# Changing a nanobody's contacts with a FeoA protein

The surface this nanobody covered on its target, a FeoA family protein from an unclassified Hydrogenobaculum, ran from a helix bearing basic and hydrophobic side chains across an exposed, largely nonpolar loop to the neighboring strands. All structures and binding effects described here were computed, and none should be taken as an experimental finding.

Target sequence: MRLVEATQDKELKIKGYVVKGHNENPGWKRKLISMGIVPGVSVKILRKDDRNMILKVYNSRISICNCLADKVEVE

Starting nanobody sequence: QVQLVESGGGLVQAGGSLRLSCAASGFTASTYDMYWYRQAPGKEREWVAAILAGDDSTEYADSVKGRFTISRDNAKNTVYLQMNSLKPEDTAVYYCYVKIGVPYWGQGTQVTVSA

In silico complex, binder last:
């Protein structure tokens, strides 16, 4: 399931990224990693609208666009 | 098959340093993104550092930036975490992680930082 499609206020676990090729480190992937959105991390959607969402990652709140959320797989 | 074995943990005083090792077997470590996580007692496991396949670029959690350095020795198939300026808050079990289809975790190595 993509993070952009996930239910608000539910504990989710990051599975990985939607990548097209091996060993590619596009700017969006590096940005997600730098924000702590990495495989095996638990996150929760606190708010979302048509463009963006606010995520809880550990004790932090971060904002990402739905375009980035569409590149993340969760379970 | 795929195995990750962490070592190098121990007891150290605040301000000290430790170097953790993650020996990889059953796969070529340089071809996958590799990660360090840590888990303190009673807390959720948290991400610490990443080294990315392809260009070996690195990323760090804000709580460790400037103090920790992740690196990879391809000849030894080993990933390292150099931890400097250690604080009591860094006390945790440190885990190495890779995803090759499915997630693989090491057994962990204990780091204890005394005040």
């Amino acid at each position: 399931m993509r993070l952009v499609e996930a239910t608000q206020d539910k504990e989710l676990k990051i599975k990985g990224y939607v990548v097209k090729g091996h060993n590619e480190n596009p700017g969006w992937k590096r940005k997600l990693i730098s924000m702590g959105i990495v495989p095996g991390v638990s996150v929760k959607i606190l708010r979302k609208d048509d463009r963006n969402m606010i995520l809880k990652v550990y004790n932090s709140r971060i904002s990402i666009c739905n375009c980035l959320a569409d590149k993340v797989e969760v379970e | 098959q795929v195995q990750l074995v962490e070592s190098g943990g121990g007891l150290v005083q605040a301000g000290g340093s430790l170097r953790l090792s993650c020996a990889a077997s059953g796969f070529t470590a340089s071809t996958y993104d590799m990660y360090w996580y840590r888990q303190a007692p009673g807390k959720e496991r948290e991400w610490v550092a990443a080294i990315l396949a392809g260009d070996d670029s690195t990323e760090y959690a804000d709580s460790v930036k400037g103090r920790f350095t992740i690196s990879r020795d391809n000849a030894k198939n080993t990933v390292y975490l150099q931890m400097n300026s250690l604080k009591p808050e860094d006390t945790a079990v440190y885990y190495c992680y890779v995803k090759i289809g499915v997630p693989y975790w090491g057994q962990g190595t204990q780091v204890t930082v005394s005040a």

Residues are numbered sequentially along each chain, without an antibody numbering scheme. At the start, the binder's CDR2 lay against target N25, R30 and I33, while binder Y35, Y37, W47 and Y97 gathered around target V38 and P39. Each variant was made from, and compared with, the best design so far, called the working design.

## Y35W/A50V/D55E

What Y35W/A50V/D55E did, basically, was leave predicted binding about as it was. In CDR1, W35 kept the tyrosine's contacts with target V38 and P39 and also reached Y17 and I33. In CDR2, V50 rested against target I33, which alanine had only grazed, and E55 preserved the hydrogen bond to target N25.

Binder L52, however, lost contact with target I33, so the added bulk may have merely exchanged one hydrophobic contact for others. The starting sequence remained the working design.

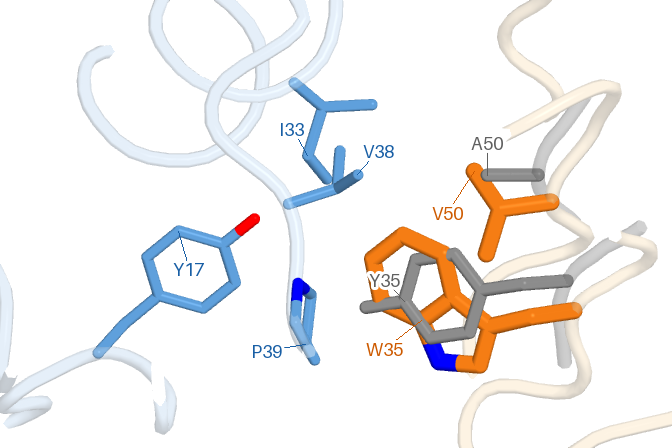
Y35W and A50V beside target Y17, I33, V38 and P39, with old side chains in gray, new ones in orange and target residues in blue. Here and below, any dashes link polar atoms that lie close in one sampled model; some don't hold up in repeat predictions, and the text doesn't count them.

## E59F

Variant E59F, modelled against the target, showed a gain in affinity. The CDR2 glutamate had formed a salt bridge with target R30 and touched I33 and S34. Phenylalanine lay against the same helix residues, while target R30 found new partners in a salt bridge with binder D55 and a hydrogen bond with binder S57.

The ring probably covered the isoleucine and the arginine's aliphatic stem better, with its neighbors taking over the polar work. E59F was carried forward.

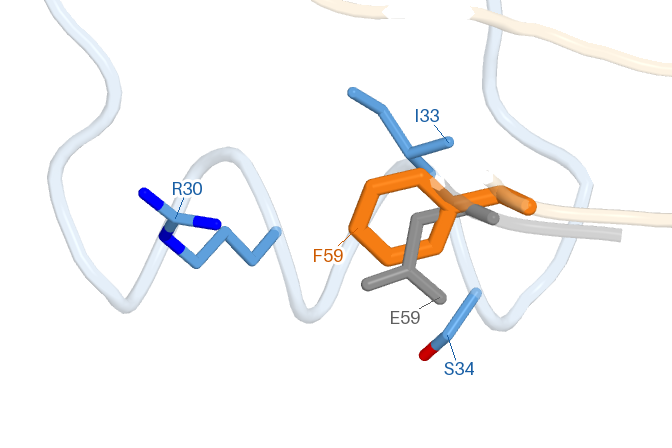
E59F with target R30, I33 and S34.

## A53Q/P103E

What A53Q/P103E produced was tighter predicted binding. In CDR2, Q53 kept the backbone hydrogen bond to target N25 and leaned on E24, where alanine had touched N23. In CDR3, a proline with no lasting target contact gave way to a glutamate that formed a salt bridge with target K13. Binder T31 and Y32 lost their contacts with target H22.

The new charge pair was a plausible source of the gain, although neither change was tested alone. Both entered the working design.

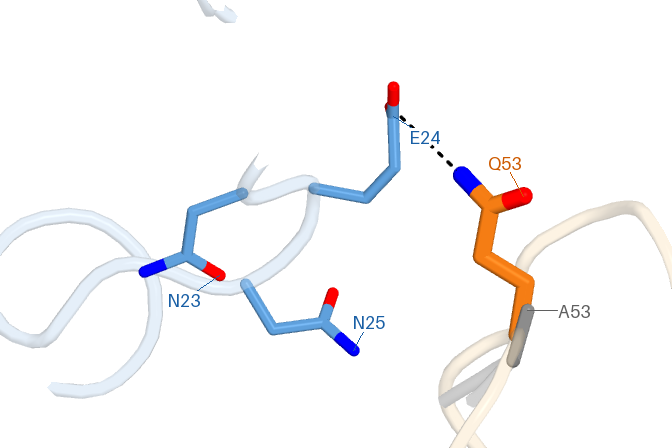
A53Q with target N23, E24 and N25.

## D33Y/Y35M/F59S

The D33Y/Y35M/F59S changes severely compromised predicted affinity. In the working design, binder D33 had paired with target K29, binder Y35 had covered target V38 and P39, and binder F59 had lain along the helix.

The variant could not be placed reliably on the target, so its contacts were unknown. Giving up a charge partner and established aromatic packing together may have been too costly. The changes were dropped.

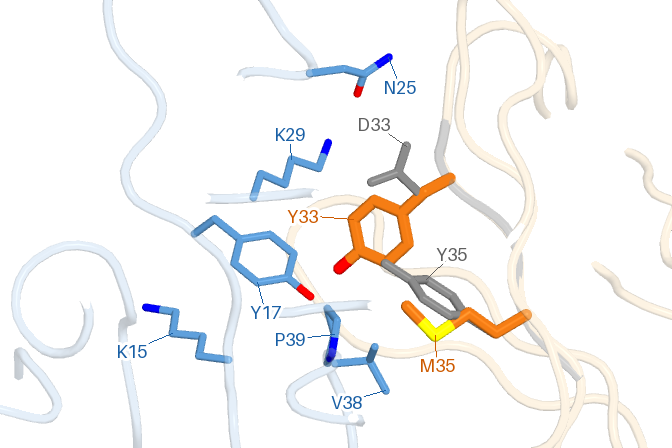
D33Y and Y35M, with the variant laid onto the earlier design's pose, near target K29, V38 and P39.

## D33N/S57R/F59V

The modelled interface after D33N/S57R/F59V was plausibly far less stable, and the nanobody sat in a different pose. Neutral N33 in CDR1 lost the salt bridge to target K29 and only brushed G36. Binder R57 exchanged serine's hydrogen bond to target R30 for one to the G40 backbone, and also met target Y58. Binder V59 left the helix for target V38 and V41.

These new contacts probably reflected a binder that had lost its hold on the basic helix. The working design stayed as it was.

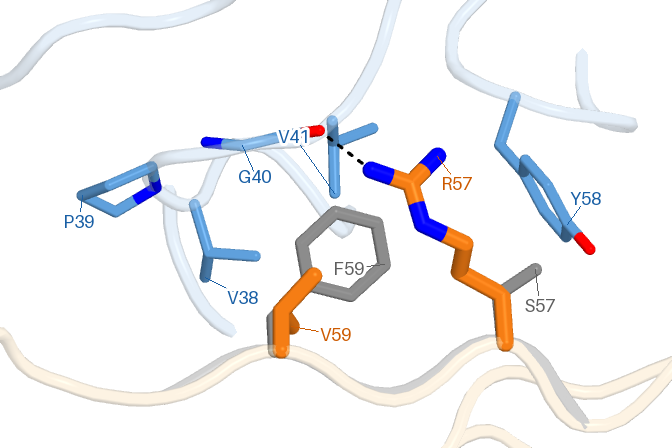
F59V and S57R, with the old binder laid onto the new pose, near target V38, G40, V41 and Y58.

## L52R/D55N/F59W

What L52R/D55N/F59W did was sharply reduce predicted binding. Within CDR2, L52 had touched target N25 and I33, D55 had bonded to target N25 and R30, and F59 had covered the helix.

No trustworthy pose emerged to explain the loss. Adding a positive charge and removing a negative one near target K29 and R30 could have been unfavorable, and the larger ring's effect could not be separated out. Nothing was kept.

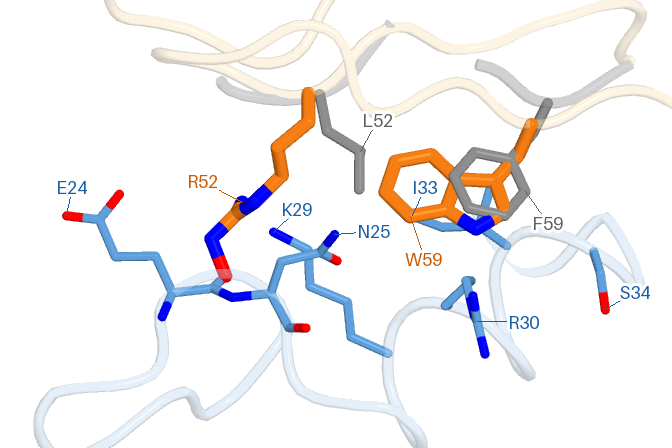
L52R and F59W with target N25, K29, R30, I33 and S34.

## K99V/I100Y/V102G

Variant K99V/I100Y/V102G showed a gain in computed affinity. In CDR3, K99 had rested against target K15, whereas V99 settled on target P39. Binder positions 100 and 102 made no persistent target contact before or after. Binder Y37 gained a hydrogen bond to the target V41 backbone, and binder F59 lost touch with target S34.

Replacing a lysine beside another lysine with a small hydrophobic residue may have eased repulsion and improved packing, though the other changes could have helped by reshaping the loop. All three were carried forward.

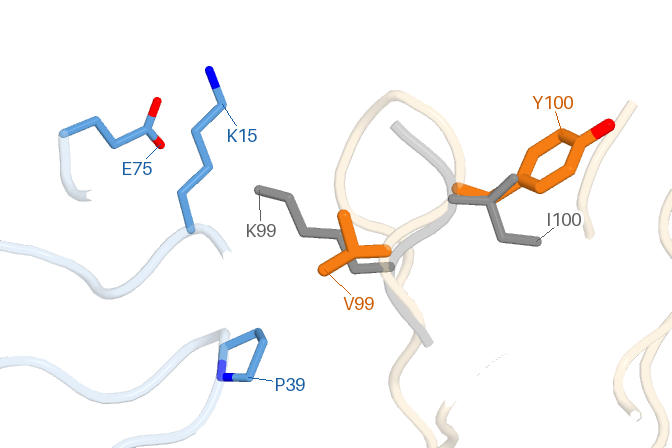
K99V and I100Y with target K15, P39 and E75.

## Y97E/V99S

What Y97E/V99S produced was much weaker predicted binding. The CDR3 tyrosine had lain over target P39 and G40 and hydrogen-bonded to the G40 backbone. Binder E97 scarcely reached target P39, and binder S99 only skimmed target K15 and P39. Framework Y37 also came away from target G40 and V41.

These polar side chains probably left the proline poorly covered, and new contacts from CDR2 did not compensate. The variant was set aside.

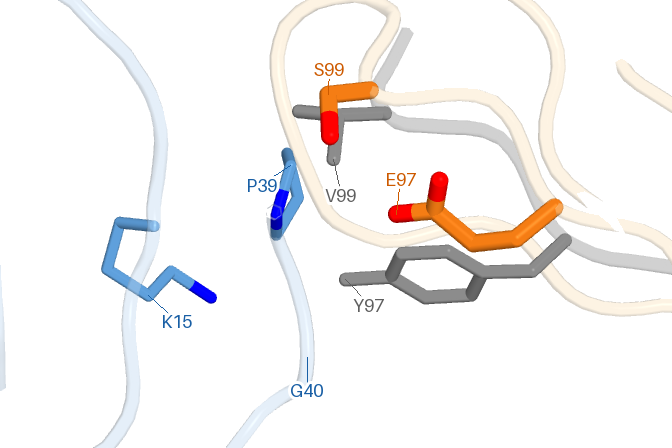
Y97E and V99S with target K15, P39 and G40.

## Y35N/S57P/F59V

The Y35N/S57P/F59V changes greatly compromised modelled affinity. Binder N35 no longer held target V38 and P39. Binder P57 touched target R30 but lacked serine's hydrogen bond, and binder V59 met target I33 and S34 without covering R30. Binder Y37, W47 and D55 lost contacts too.

The interface thus appeared to loosen at both loop and helix, with no single change identifiable as the cause. None was retained.

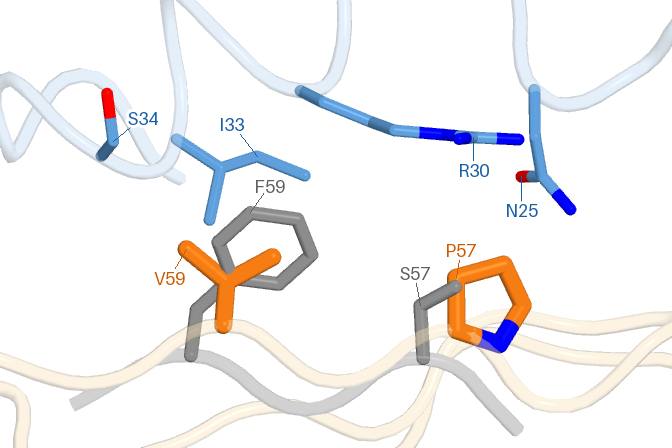
F59V and S57P with target N25, R30, I33 and S34.

## Y97R

After Y97R, the interface was predicted to be far less stable. The CDR3 arginine still touched target P39 and hydrogen-bonded to its backbone, but the tyrosine's hold on target G40 was gone. Binder Y37 again lost target G40 and V41, and extra contacts from binder Q53 to target N23 and N25 did not make up the difference.

This change isolated position 97, suggesting that tyrosine both fitted the target backbone and supported its neighbor Y37. The working design kept Y97.

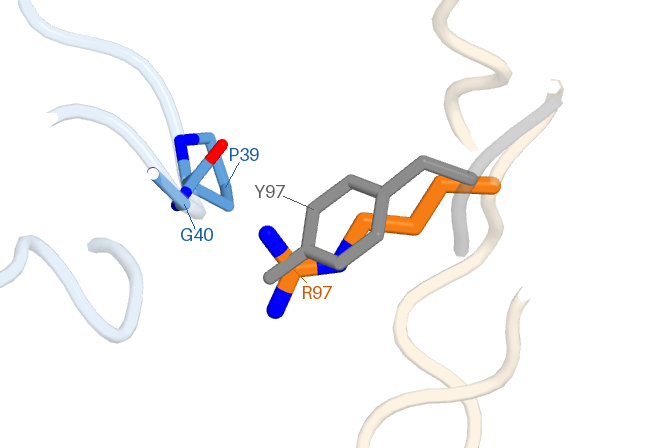
Y97R with target P39 and G40.

## Q53S

What Q53S did, in essence, was leave predicted binding unchanged. The CDR2 serine hydrogen-bonded to target E24 where glutamine had leaned on it, and the backbone hydrogen bond to target N25 persisted.

Position 53 seemed tolerant, perhaps because that backbone bond did not require a particular side chain. With no clear gain, Q53 stayed.

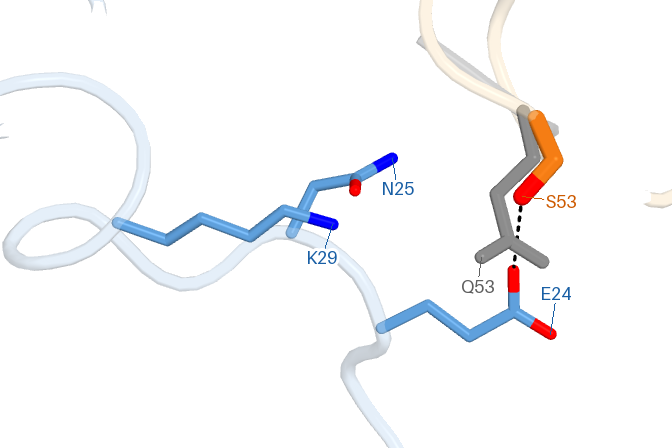
Q53S with target E24, N25 and K29.

## D55G/F59Y/Y97S

Variant D55G/F59Y/Y97S, modelled against the target, showed a loss in affinity. Binder G55 gave up the bonds to target N25 and R30, while binder Y59 still covered target R30 and I33 and added S34. Binder S97 had no stable contact, and binder Y37 shifted from target G40 and V41 toward V38.

A new hydrogen bond from framework R45 to the target G40 backbone may have softened the loss, but the contacts did not settle why it was milder than with Y97R. The variant was not kept.

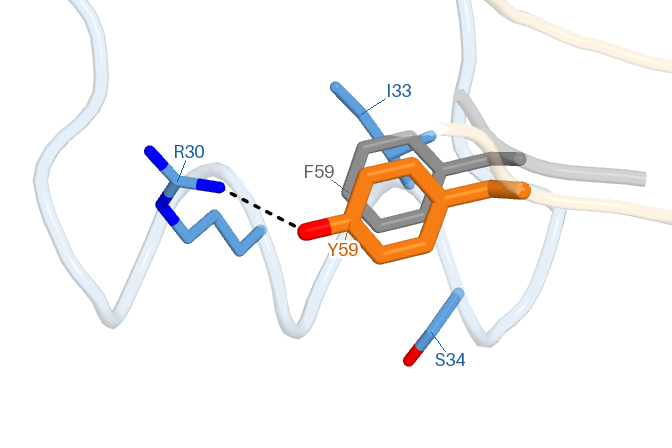
F59Y with target R30, I33 and S34.

## L52F/E103Y

What L52F/E103Y produced was far weaker computed binding. In CDR2, F52 kept leucine's contacts with target N25 and I33 and added K29 and R30. In CDR3, Y103 rested on target K15, and the salt bridge to K13 disappeared. Binder W47 lost target G36, and binder Y97 lost its hydrogen bond to target G40.

The missing charge pair, or displacement by the larger rings, may have outweighed the added packing. Binder L52 and E103 remained.

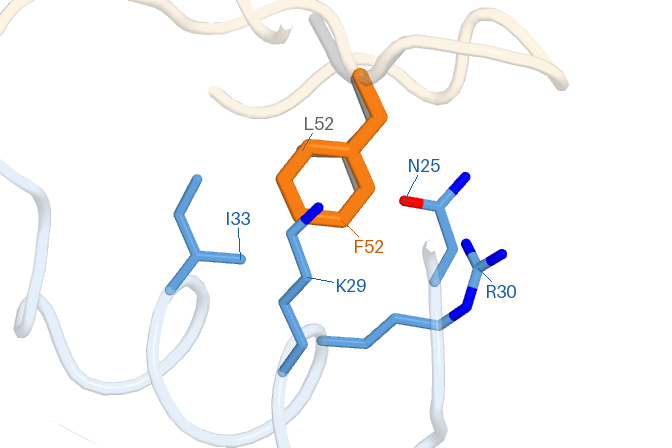
L52F with target N25, K29, R30 and I33.

## F59Y/E103W

The F59Y/E103W changes heavily compromised predicted affinity. Binder Y59 kept the helix packing and added a hydrogen bond to target R30. Binder W103 spread over target K13, K15 and E75 but could not form a salt bridge, and binder Y97 again lost its hydrogen bond to target G40.

The resemblance to the preceding variant pointed toward a need for the acid at binder position 103, although neither variant isolated it. Both changes were discarded.

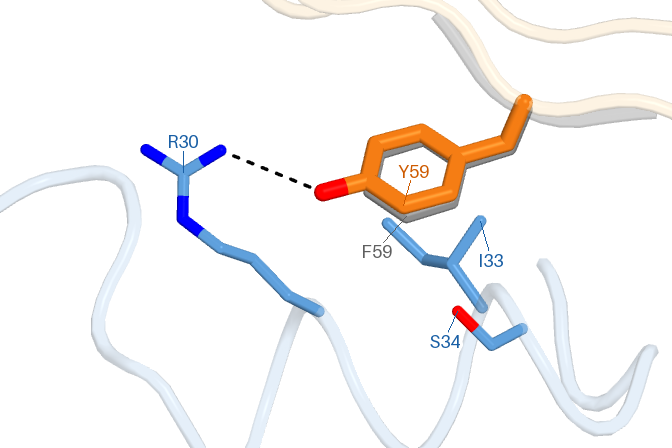
F59Y with target R30, I33 and S34.

## Q53S/F59E/V99L

The computed interface after Q53S/F59E/V99L was plausibly much less stable. Binder S53 kept the backbone bond to target N25. Binder E59 touched target R30 and I33 without recovering its original salt bridge. Binder L99 made only glancing contact with target K15 and P39, and binder Y37 lost its packing on target G40 and its bond to V41.

Since Q53S alone had been neutral, the likelier causes were the reversal of E59F and a poorer fit of leucine at position 99. The working design was unchanged.

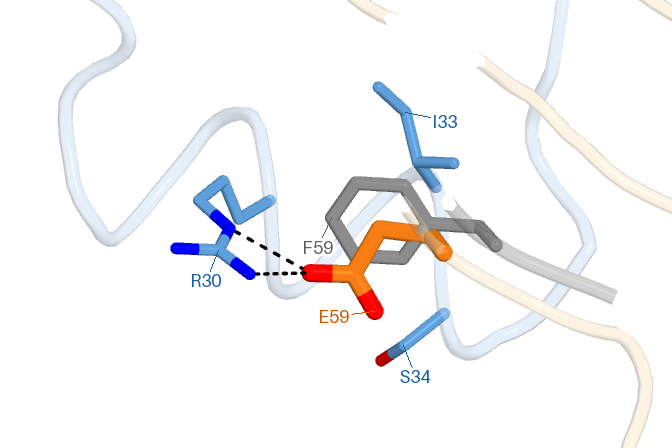
F59E with target R30, I33 and S34.

## Y35R/Y97W

What Y35R/Y97W did was greatly reduce expected binding. R35 in CDR1 and W97 in CDR3 both touched target P39, but the former lost target V38 and the latter lost target G40, including the backbone hydrogen bond. Binder Y37 once more separated from target G40 and V41.

A larger aromatic residue apparently could not reproduce tyrosine's geometry, though arginine beside a nonpolar patch may also have contributed. Neither change was adopted.

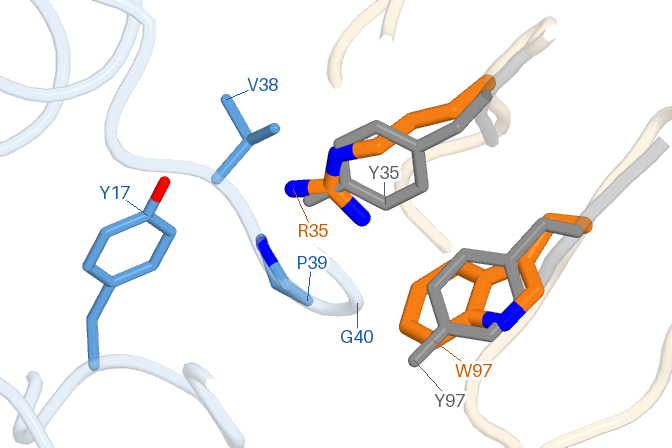
Y35R and Y97W with target Y17, V38, P39 and G40.

## The resulting design

The best design overall carried A53Q/E59F/K99V/I100Y/V102G/P103E. It was predicted to bind far better than the starting nanobody, with a confidently modelled interface.

Final sequence: QVQLVESGGGLVQAGGSLRLSCAASGFTASTYDMYWYRQAPGKEREWVAAILQGDDSTFYADSVKGRFTISRDNAKNTVYLQMNSLKPEDTAVYYCYVVYGGEYWGQGTQVTVSA

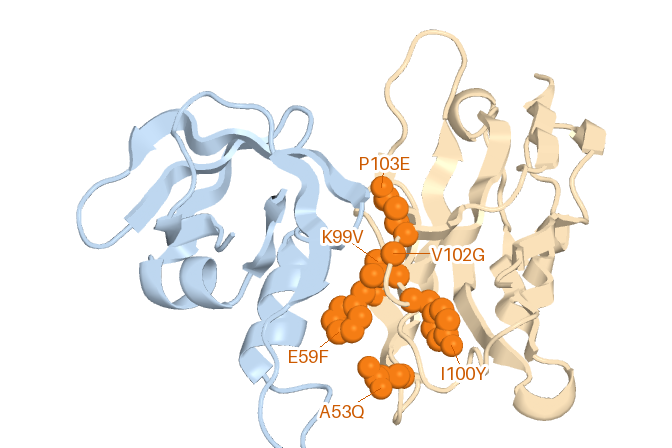
The whole final complex, with the target in pale blue, the binder in pale orange and side chains that differ from the start as orange spheres.

## What this target wants from a binder

Around target V38, P39, G40 and V41, the predictions favored close nonpolar packing combined with hydrogen bonds to the backbone, supplied by binder Y35, Y37, W47, Y97 and V99. The evidence here was strongest for Y97: every variant that replaced it fared worse and also disturbed Y37.

On the helix, they favored phenylalanine at binder position 59 over target R30 and I33, with binder L52 alongside. Acidic binder residues D33, D55 and E103 matched target K29, R30 and K13, respectively, and binder S57 offered R30 a hydrogen bond. Support for L52 and these polar partners came only from combined changes.

The predictions tolerated serine at binder position 53, and the combination of tryptophan at 35, valine at 50 and glutamate at 55. They disfavored variants that removed the acids, added positive charge near the basic helix, or put small or charged residues in place of the interface aromatics. Extra bulk was also disfavored when it came at the cost of a salt bridge or a backbone hydrogen bond.